# Reading a minibinder's interface with a tick lipocalin

The binder covers a stretch of β-strands and neighbouring loops on a lipocalin from the tick Rhipicephalus, a surface that mixes tyrosines and aliphatic side chains with several arginines. The binder itself is a small helical protein of 69 residues.

Target sequence: MHVRVSLAILILFCTHYTSPMQCFPKRRPIIYSIIQFVSTRQRVWTYKISQGGRLRCQYNTMRAITPQQMVYNRTYLYAGHRRSISLLGLFDAQHRNRMYVRTDDLRRTLLGMETLLYEATNTSCGVVKTESIDGTTYYELRVRNDSIARMPERSCESHFKCFARRGTVVYGRDCQDVLRRRK

Starting binder: MRFLTDEIKELLRRVFGKDFSTMDEYVDYFYEEVGDSGDPDDDVDRNDPDFSVLAYLISRYILTHPPEE

The predicted pose of the binder on its target:
Amino acid sequence: MHVRVSLAILILFCTHYTSPMQCFPKRRPIIYSIIQFVSTRQRVWTYKISQGGRLRCQYNTMRAITPQQMVYNRTYLYAGHRRSISLLGLFDAQHRNRMYVRTDDLRRTLLGMETLLYEATNTSCGVVKTESIDGTTYYELRVRNDSIARMPERSCESHFKCFARRGTVVYGRDCQDVLRRRK
Amino acid sequence: MRFLTDEIKELLRRVFGKDFSTMDEYVDYFYEEVGDSGDPDDDVDRNDPDFSVLAYLISRYILTHPPEE
Repeated sequence: MHVRVSLAILILFCTHYTSPMQCFPKRRPIIYSIIQFVSTRQRVWTYKISQGGRLRCQYNTMRAITPQQMVYNRTYLYAGHRRSISLLGLFDAQHRNRMYVRTDDLRRTLLGMETLLYEATNTSCGVVKTESIDGTTYYELRVRNDSIARMPERSCESHFKCFARRGTVVYGRDCQDVLRRRK
Repeated sequence: MRFLTDEIKELLRRVFGKDFSTMDEYVDYFYEEVGDSGDPDDDVDRNDPDFSVLAYLISRYILTHPPEE
């Protein structure tokens, strides 16, 4: 997008100075540890998704973790219905940033794969690529519960934009209360 | 990936015992009638290993597909 007047110098600065931020360093790419990212007792919220779907207030809760796998719940709100899915994450020994998602049952049926593409230095947020067995691929900006009340770290937002042309915010303050059960 | 839709529909028909014409009908049935685990009045076997697969896939479908309008 170009603007051509004297004020275009300012906008030209935006388009000219902003060679797009390099979405990955060329010299030493960082391979983030998905084990480290998911190893928390906090709810890890999906703040933003690269798709414009119909669910809100999604979060993961780790129940157990070993160096090889994690058992966790994924909870979300859809059309007033609160649902929770029990999942098994198997960590990829050859790619420290990858986890295979499987059913949490005896069959351990493959459902997809998650790749941690970026994690903020303060560990408050990260960008995750999800590939589902139905062939869909999408990106999530995930935020730890203790950091979700503020805007995500700018570094997480910037990295999300490197992978996703659009993002839908699927978290709001109401998510803290709407998903609570009284039992 | 379109061919997976037919396989998914077959799985939906077997596990839910319904033969709907559209994916949105299966989504509506899942959320409105099947309910959370522990509803004793429907015929859906939640211990069927394929139920967990369907629950996951339905959740990803609603995430990636806006309503038909």

All structures and effects on binding described here are computed, and only experiments could confirm them. Each variant is compared with the parent, the best design up to that point. Changes always refer to binder residues.

## Helix 3 and the flanking positions

What happens with V53L and R60M in helix 3, together with P66G in the tail?

Result: The variant ranks worse. R60 hydrogen-bonds to target Q58 and Y138, whereas methionine only rests against Y138. L53 merely grazes the target where valine sat against T109 and L111, and position 66 stays marginal. The salt bridge from binder D36 to target R83 also disappears, so several losses may contribute.

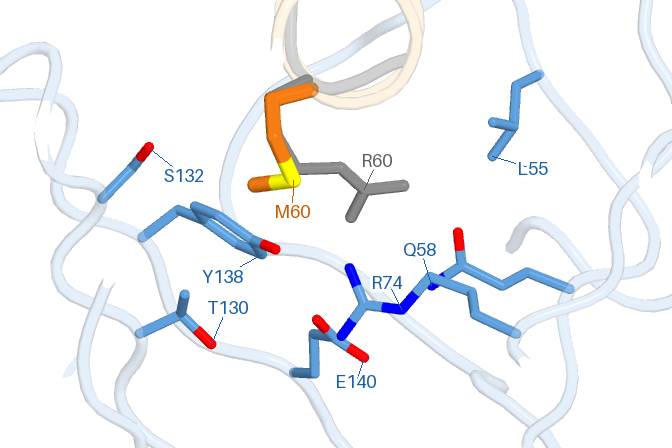
R60M near target Q58, R74 and Y138, with the old side chain gray, the new one orange and target residues blue. Only one of the repeated predictions is pictured each time, with dashes for its possible hydrogen bonds; the text follows the consensus of the predictions, so the two can differ.

How does the starting design respond to L4K, G35A, V53K and P66N?

Result: This set is expected to hurt greatly. The complex cannot be modelled reliably, leaving no new contacts to read. One suspect is K53, which brings a charge to the spot where valine meets target T109 and L111, but it is not tested alone.

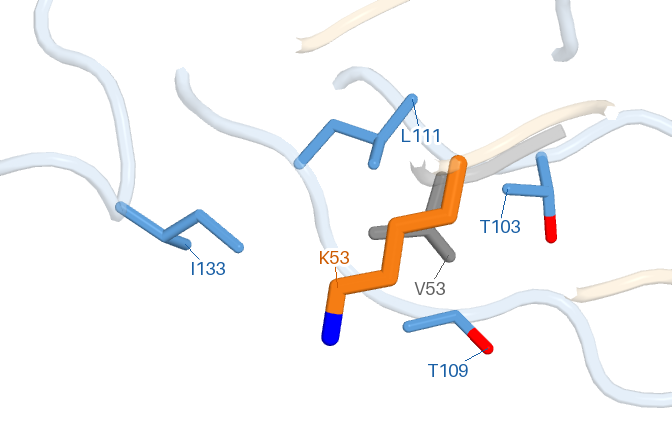
V53K beside target T103, T109, L111 and I133.

What about R2S and L4K near the N-terminus, with S52K in helix 3?

Result: The variant is superior by the score and becomes the parent. S52 touches target T103, and the longer lysine also reaches D105 and hydrogen-bonds to the backbone of D104. A positive side chain plausibly suits this acidic loop. Binder position 4 still lies against target D134, and position 2 has no lasting contact. Elsewhere, the binder gains a backbone hydrogen bond to target R83 and loses one to G53.

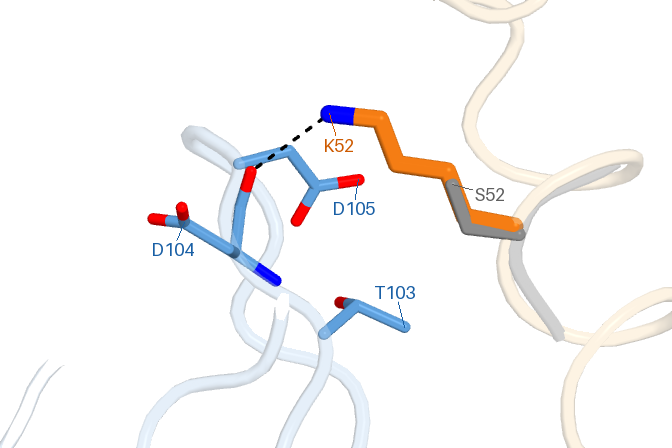
S52K with target T103, D104 and D105.

Where do D24Q in helix 2 and R60Y and L63E in helix 3 take the new parent?

Result: They rank far worse, and no dependable binding arrangement emerges. In the parent, D24 forms a salt bridge with target R54, and L63 nestles against target I49, L55 and Y138. Removing a charge pair, putting a carboxylate in a greasy patch and adding a ring at 60 could each be costly.

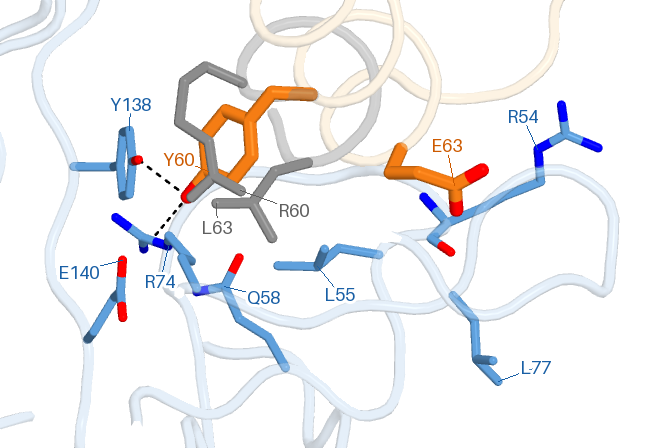
L63E and R60Y among target R54, L55, Q58, R74 and Y138.

How does E7R in helix 1 fare alongside L57A in helix 3?

Result: The pair is far inferior by the score, with the binder's placement left uncertain. E7 scarcely reaches the target, while L57 leans on target I133. Shrinking the leucine is the likelier problem, since it may support both that contact and the binder's own fold.

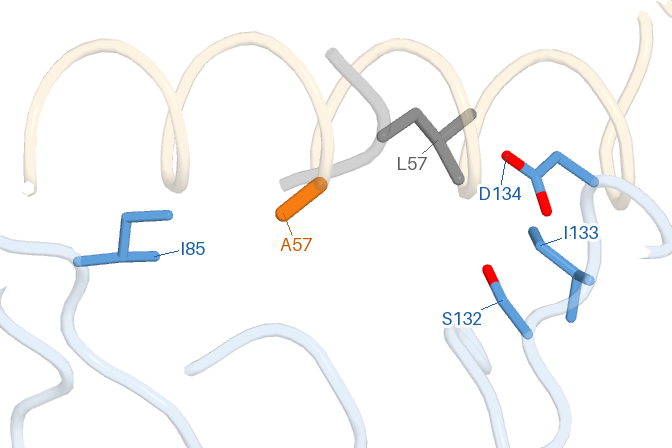
L57A laid onto the parent's pose, near target I85, S132, I133 and D134.

## The loop after helix 2 and the target's central strands

What follows from S37D in the loop and R60E in helix 3?

Result: These changes are expected to help, and both are carried forward. R60 sits close to a like charge, target R74. Glutamate removes that likely repulsion and hydrogen-bonds to target S132 and Y138. D37 settles against target R83 and S84 and makes a backbone hydrogen bond with R181, where serine hardly made contact. Binder F3 also gains contact with target D134. Both new acids may suit their arginine-rich surroundings, though their shares cannot be separated.

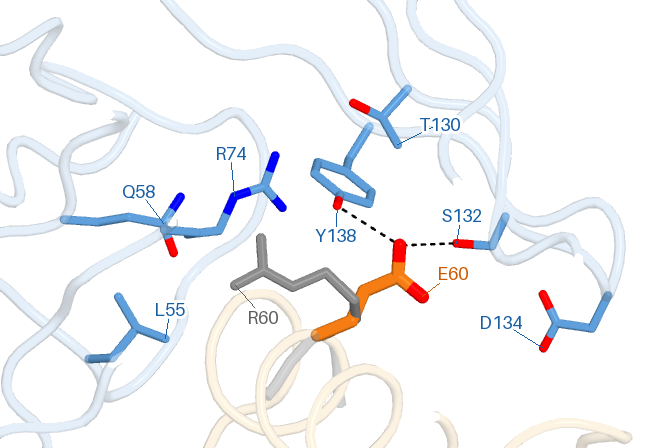
R60E with target Q58, R74, S132 and Y138.

How do S2T, D36S, G38D and I62V compare with this parent?

Result: The variant ranks better, and all four stay. S36 gives up aspartate's salt bridge to target R83 but lies against H81 and R83. D38, replacing a glycine with no stable contact, forms a salt bridge with target R82, and binder D37 now does too. Shifting the negative charge along the loop may explain the gain. In helix 3, V62 keeps isoleucine's contacts and adds packing against target R54, while T2 stays clear of the target.

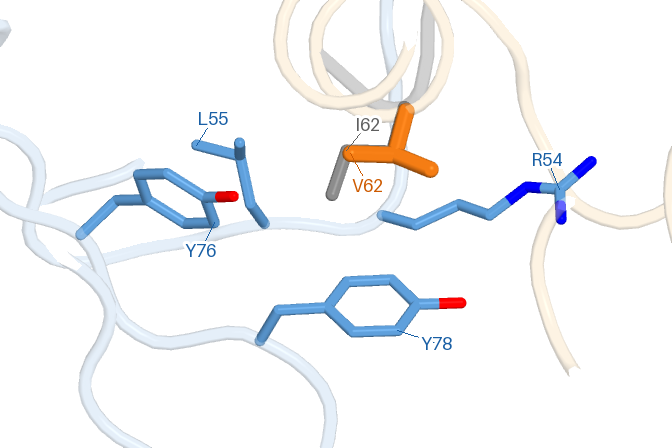
I62V beside target R54, L55, Y76 and Y78.

What is the effect of Y31V in helix 2 with V53Y in helix 3?

Result: The variant is far inferior by the score. Y31 hydrogen-bonds to target Y76 and lies against Y76, Y78 and R83. Valine touches Y78 and H81 and keeps the backbone bond to R83, but no longer reaches Y76. Binder D37 also loses its salt bridge to target R82. Y53 adds contact with target L111, which apparently does not compensate.

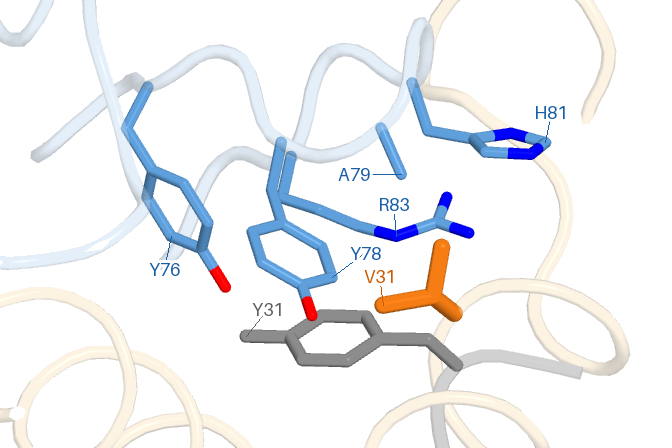
Y31V near target Y76, Y78, H81 and R83.

## The tail and the ends of helix 3

What comes of combining D38E, P49V, V62I and H65I?

Result: The combination is expected to hurt. E38 still pairs with target R82, V49 still touches target R107, and I62 keeps similar contacts, but I65 loses histidine's backbone hydrogen bond to target R54. Binder D50 loses its salt bridge to R107, and binder E60 ends up near the like-charged target D134. These shifts may outweigh a new salt bridge between binder K52 and target D105.

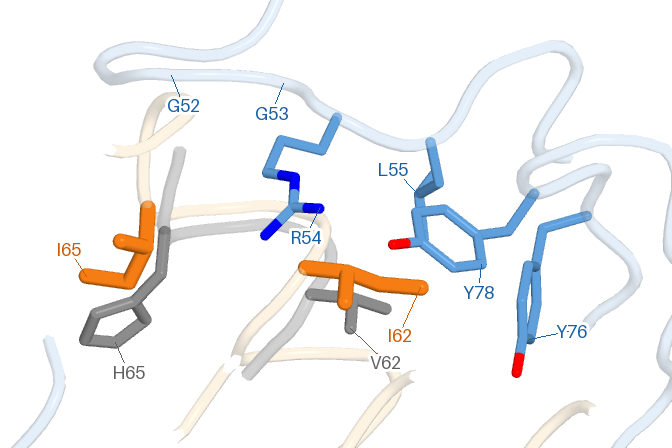
V62I and H65I alongside target G53, R54, L55 and Y78.

How does the parent respond to D38S, K52P and E60P?

Result: It ranks far worse with them, and the model finds no convincing complex. The changes remove side chains that engage target R82, the D104 loop, S132 and Y138. Proline also lacks the backbone NH used in helical hydrogen bonds, so two of them may distort helix 3.

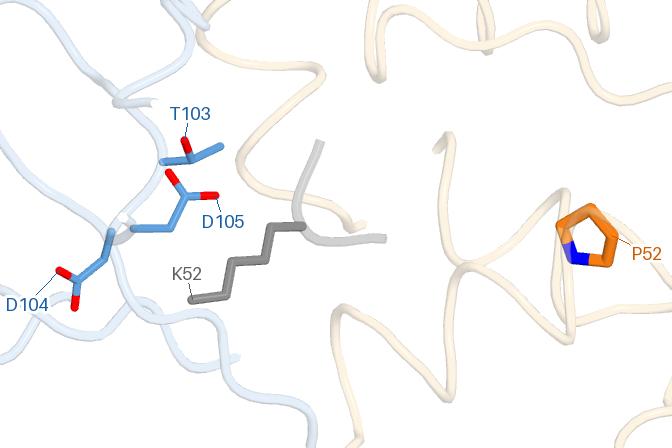
K52P laid onto the parent's pose, beside target T103, D104 and D105.

What do K4M, T64I and H65N bring?

Result: The ranking is essentially unchanged, and the parent stays. I64 contacts target Q51 and Y138 as threonine does, and N65 preserves the backbone hydrogen bond to target R54. M4 loses lysine's contact with target D134, suggesting that this contact is dispensable.

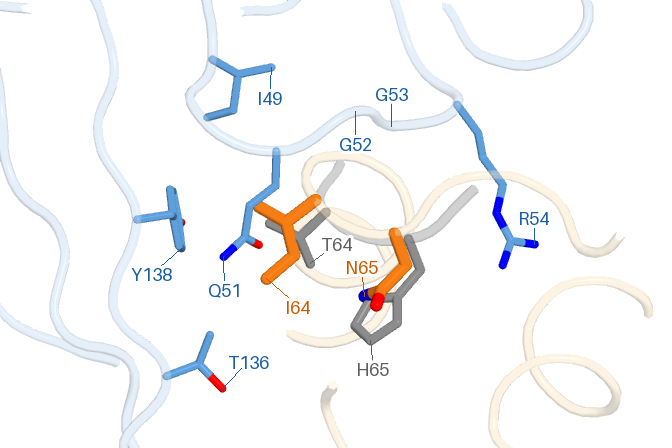
T64I and H65N near target Q51, R54 and Y138.

How does E7R fare when its partner is H65T?

Result: This variant is about level with the parent, which is retained. Neither residue at 7 holds onto the target, and T65 maintains the backbone bond to target R54, although binder T64 slips off target Q51. The tolerance of E7R here strengthens the suspicion that L57A caused the earlier drop.

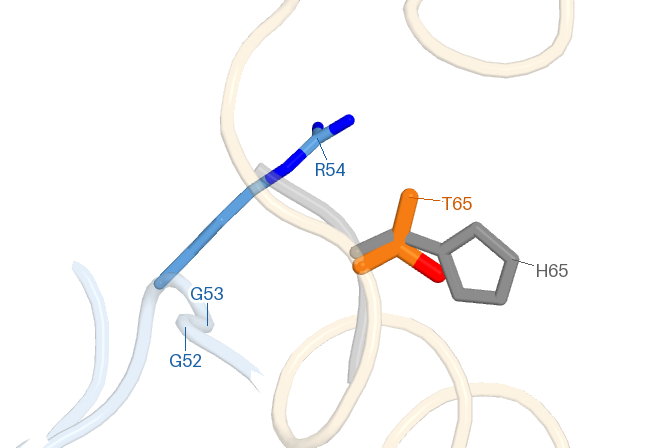
H65T beside target G52, G53 and R54.

## Around the target's tyrosines and arginines

What happens with Y31F, V53D and, in the tail, E68K?

Result: The set is expected to hurt substantially. F31 still rests on target Y76 and Y78, but without the hydroxyl it loses the hydrogen bond to Y76, and its contacts with R83 go too. As in the Y31V variant, binder D37 lets go of target R82, hinting that Y31 positions the loop. D53 gains a salt bridge to target R107 and a hydrogen bond to T109, but approaches the acidic D105. K68 makes no lasting contact. Both Y31 variants also alter V53, so neither position can take sole blame.

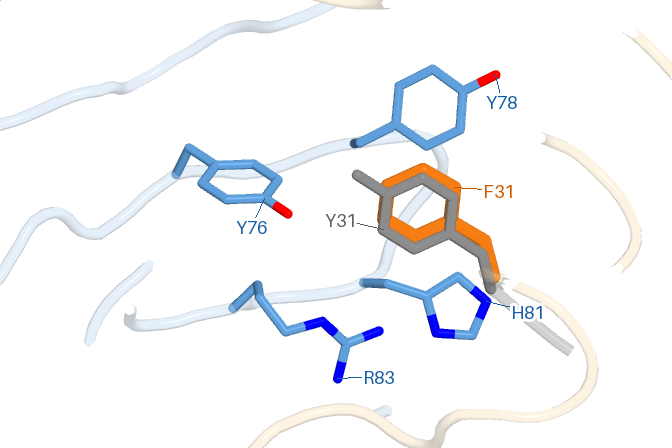
Y31F with target Y76, Y78, H81 and R83.

Where do D37E, D50S and V62I rank?

Result: They rank far worse, with no trustworthy placement of the binder. In the parent, D37 engages target R82 through both backbone and side chain and hydrogen-bonds to S84, so an extra methylene might spoil the fit. D50S removes the acid paired with target R107. Either could matter, and a contribution from V62I cannot be excluded.

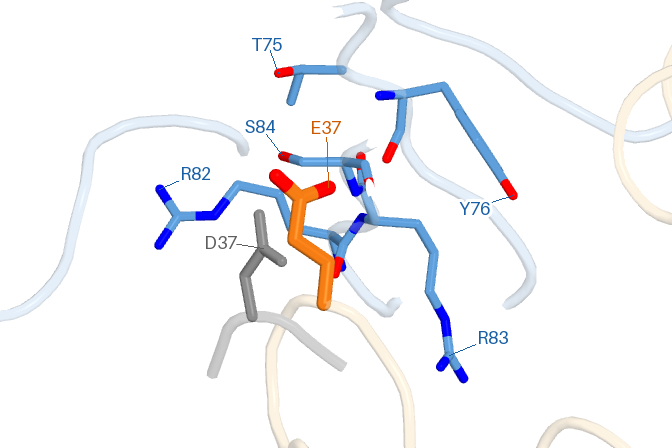
D37E laid onto the parent's pose, near target R82, R83 and S84.

How do S36T, D38M and V62I compare?

Result: The variant is inferior by the score. M38 trades the salt bridge with target R82 for contact with R181, and T36 touches target H81 but no longer R83. Binder Y31 and V34 lose their backbone hydrogen bonds to R83. Since I62 has the same contacts as valine, a loosened loop is the more plausible explanation.

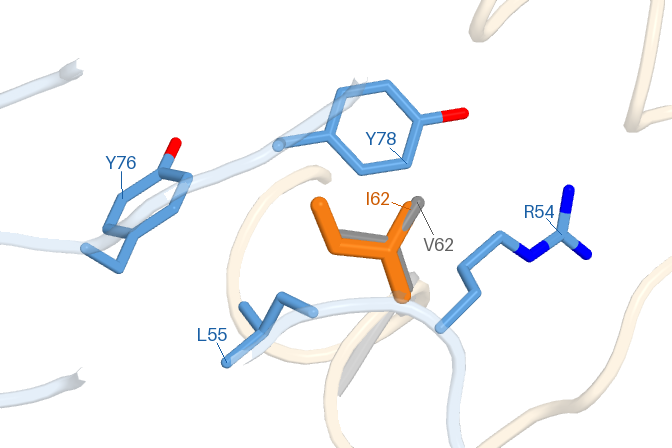
V62I next to target R54, L55, Y76 and Y78.

## What this surface asks of a binder

The best design overall carries R2T, L4K, D36S, S37D, G38D, S52K, R60E and I62V. It ranks far better than the start, and its interface is predicted with confidence.

Final binder: MTFKTDEIKELLRRVFGKDFSTMDEYVDYFYEEVGSDDDPDDDVDRNDPDFKVLAYLISEYVLTHPPEE

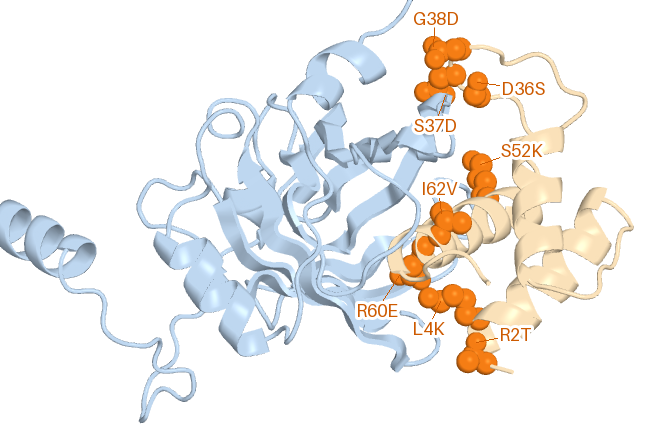
The whole final complex, with the target pale blue, the binder pale orange and side chains that differ from the start as orange spheres.

Because changes come in groups, the preferences at individual positions are inferences. The predictions favor binder acids facing the target's arginines: D24 at R54, D37 and D38 at R82, and D50 at R107. They also favor glutamate at binder position 60, bonding to target S132 and Y138, and lysine at 52, reaching the target's acidic loop.

Among uncharged residues, they favor keeping binder Y31, hydroxyl included, against target Y76 and Y78, and a compact valine at 53. Binder Y56, never varied, covers target L87, V101 and L111, while binder V62 and L63 meet the patch around target L55. Binder positions 4, 7 and 64 appear more forgiving, as does 65 among the polar residues tried.

The predictions argue against new prolines within helix 3, charges at 53 or 63, trimming L57, and altering D37 or removing the acids at 24, 38 and 50.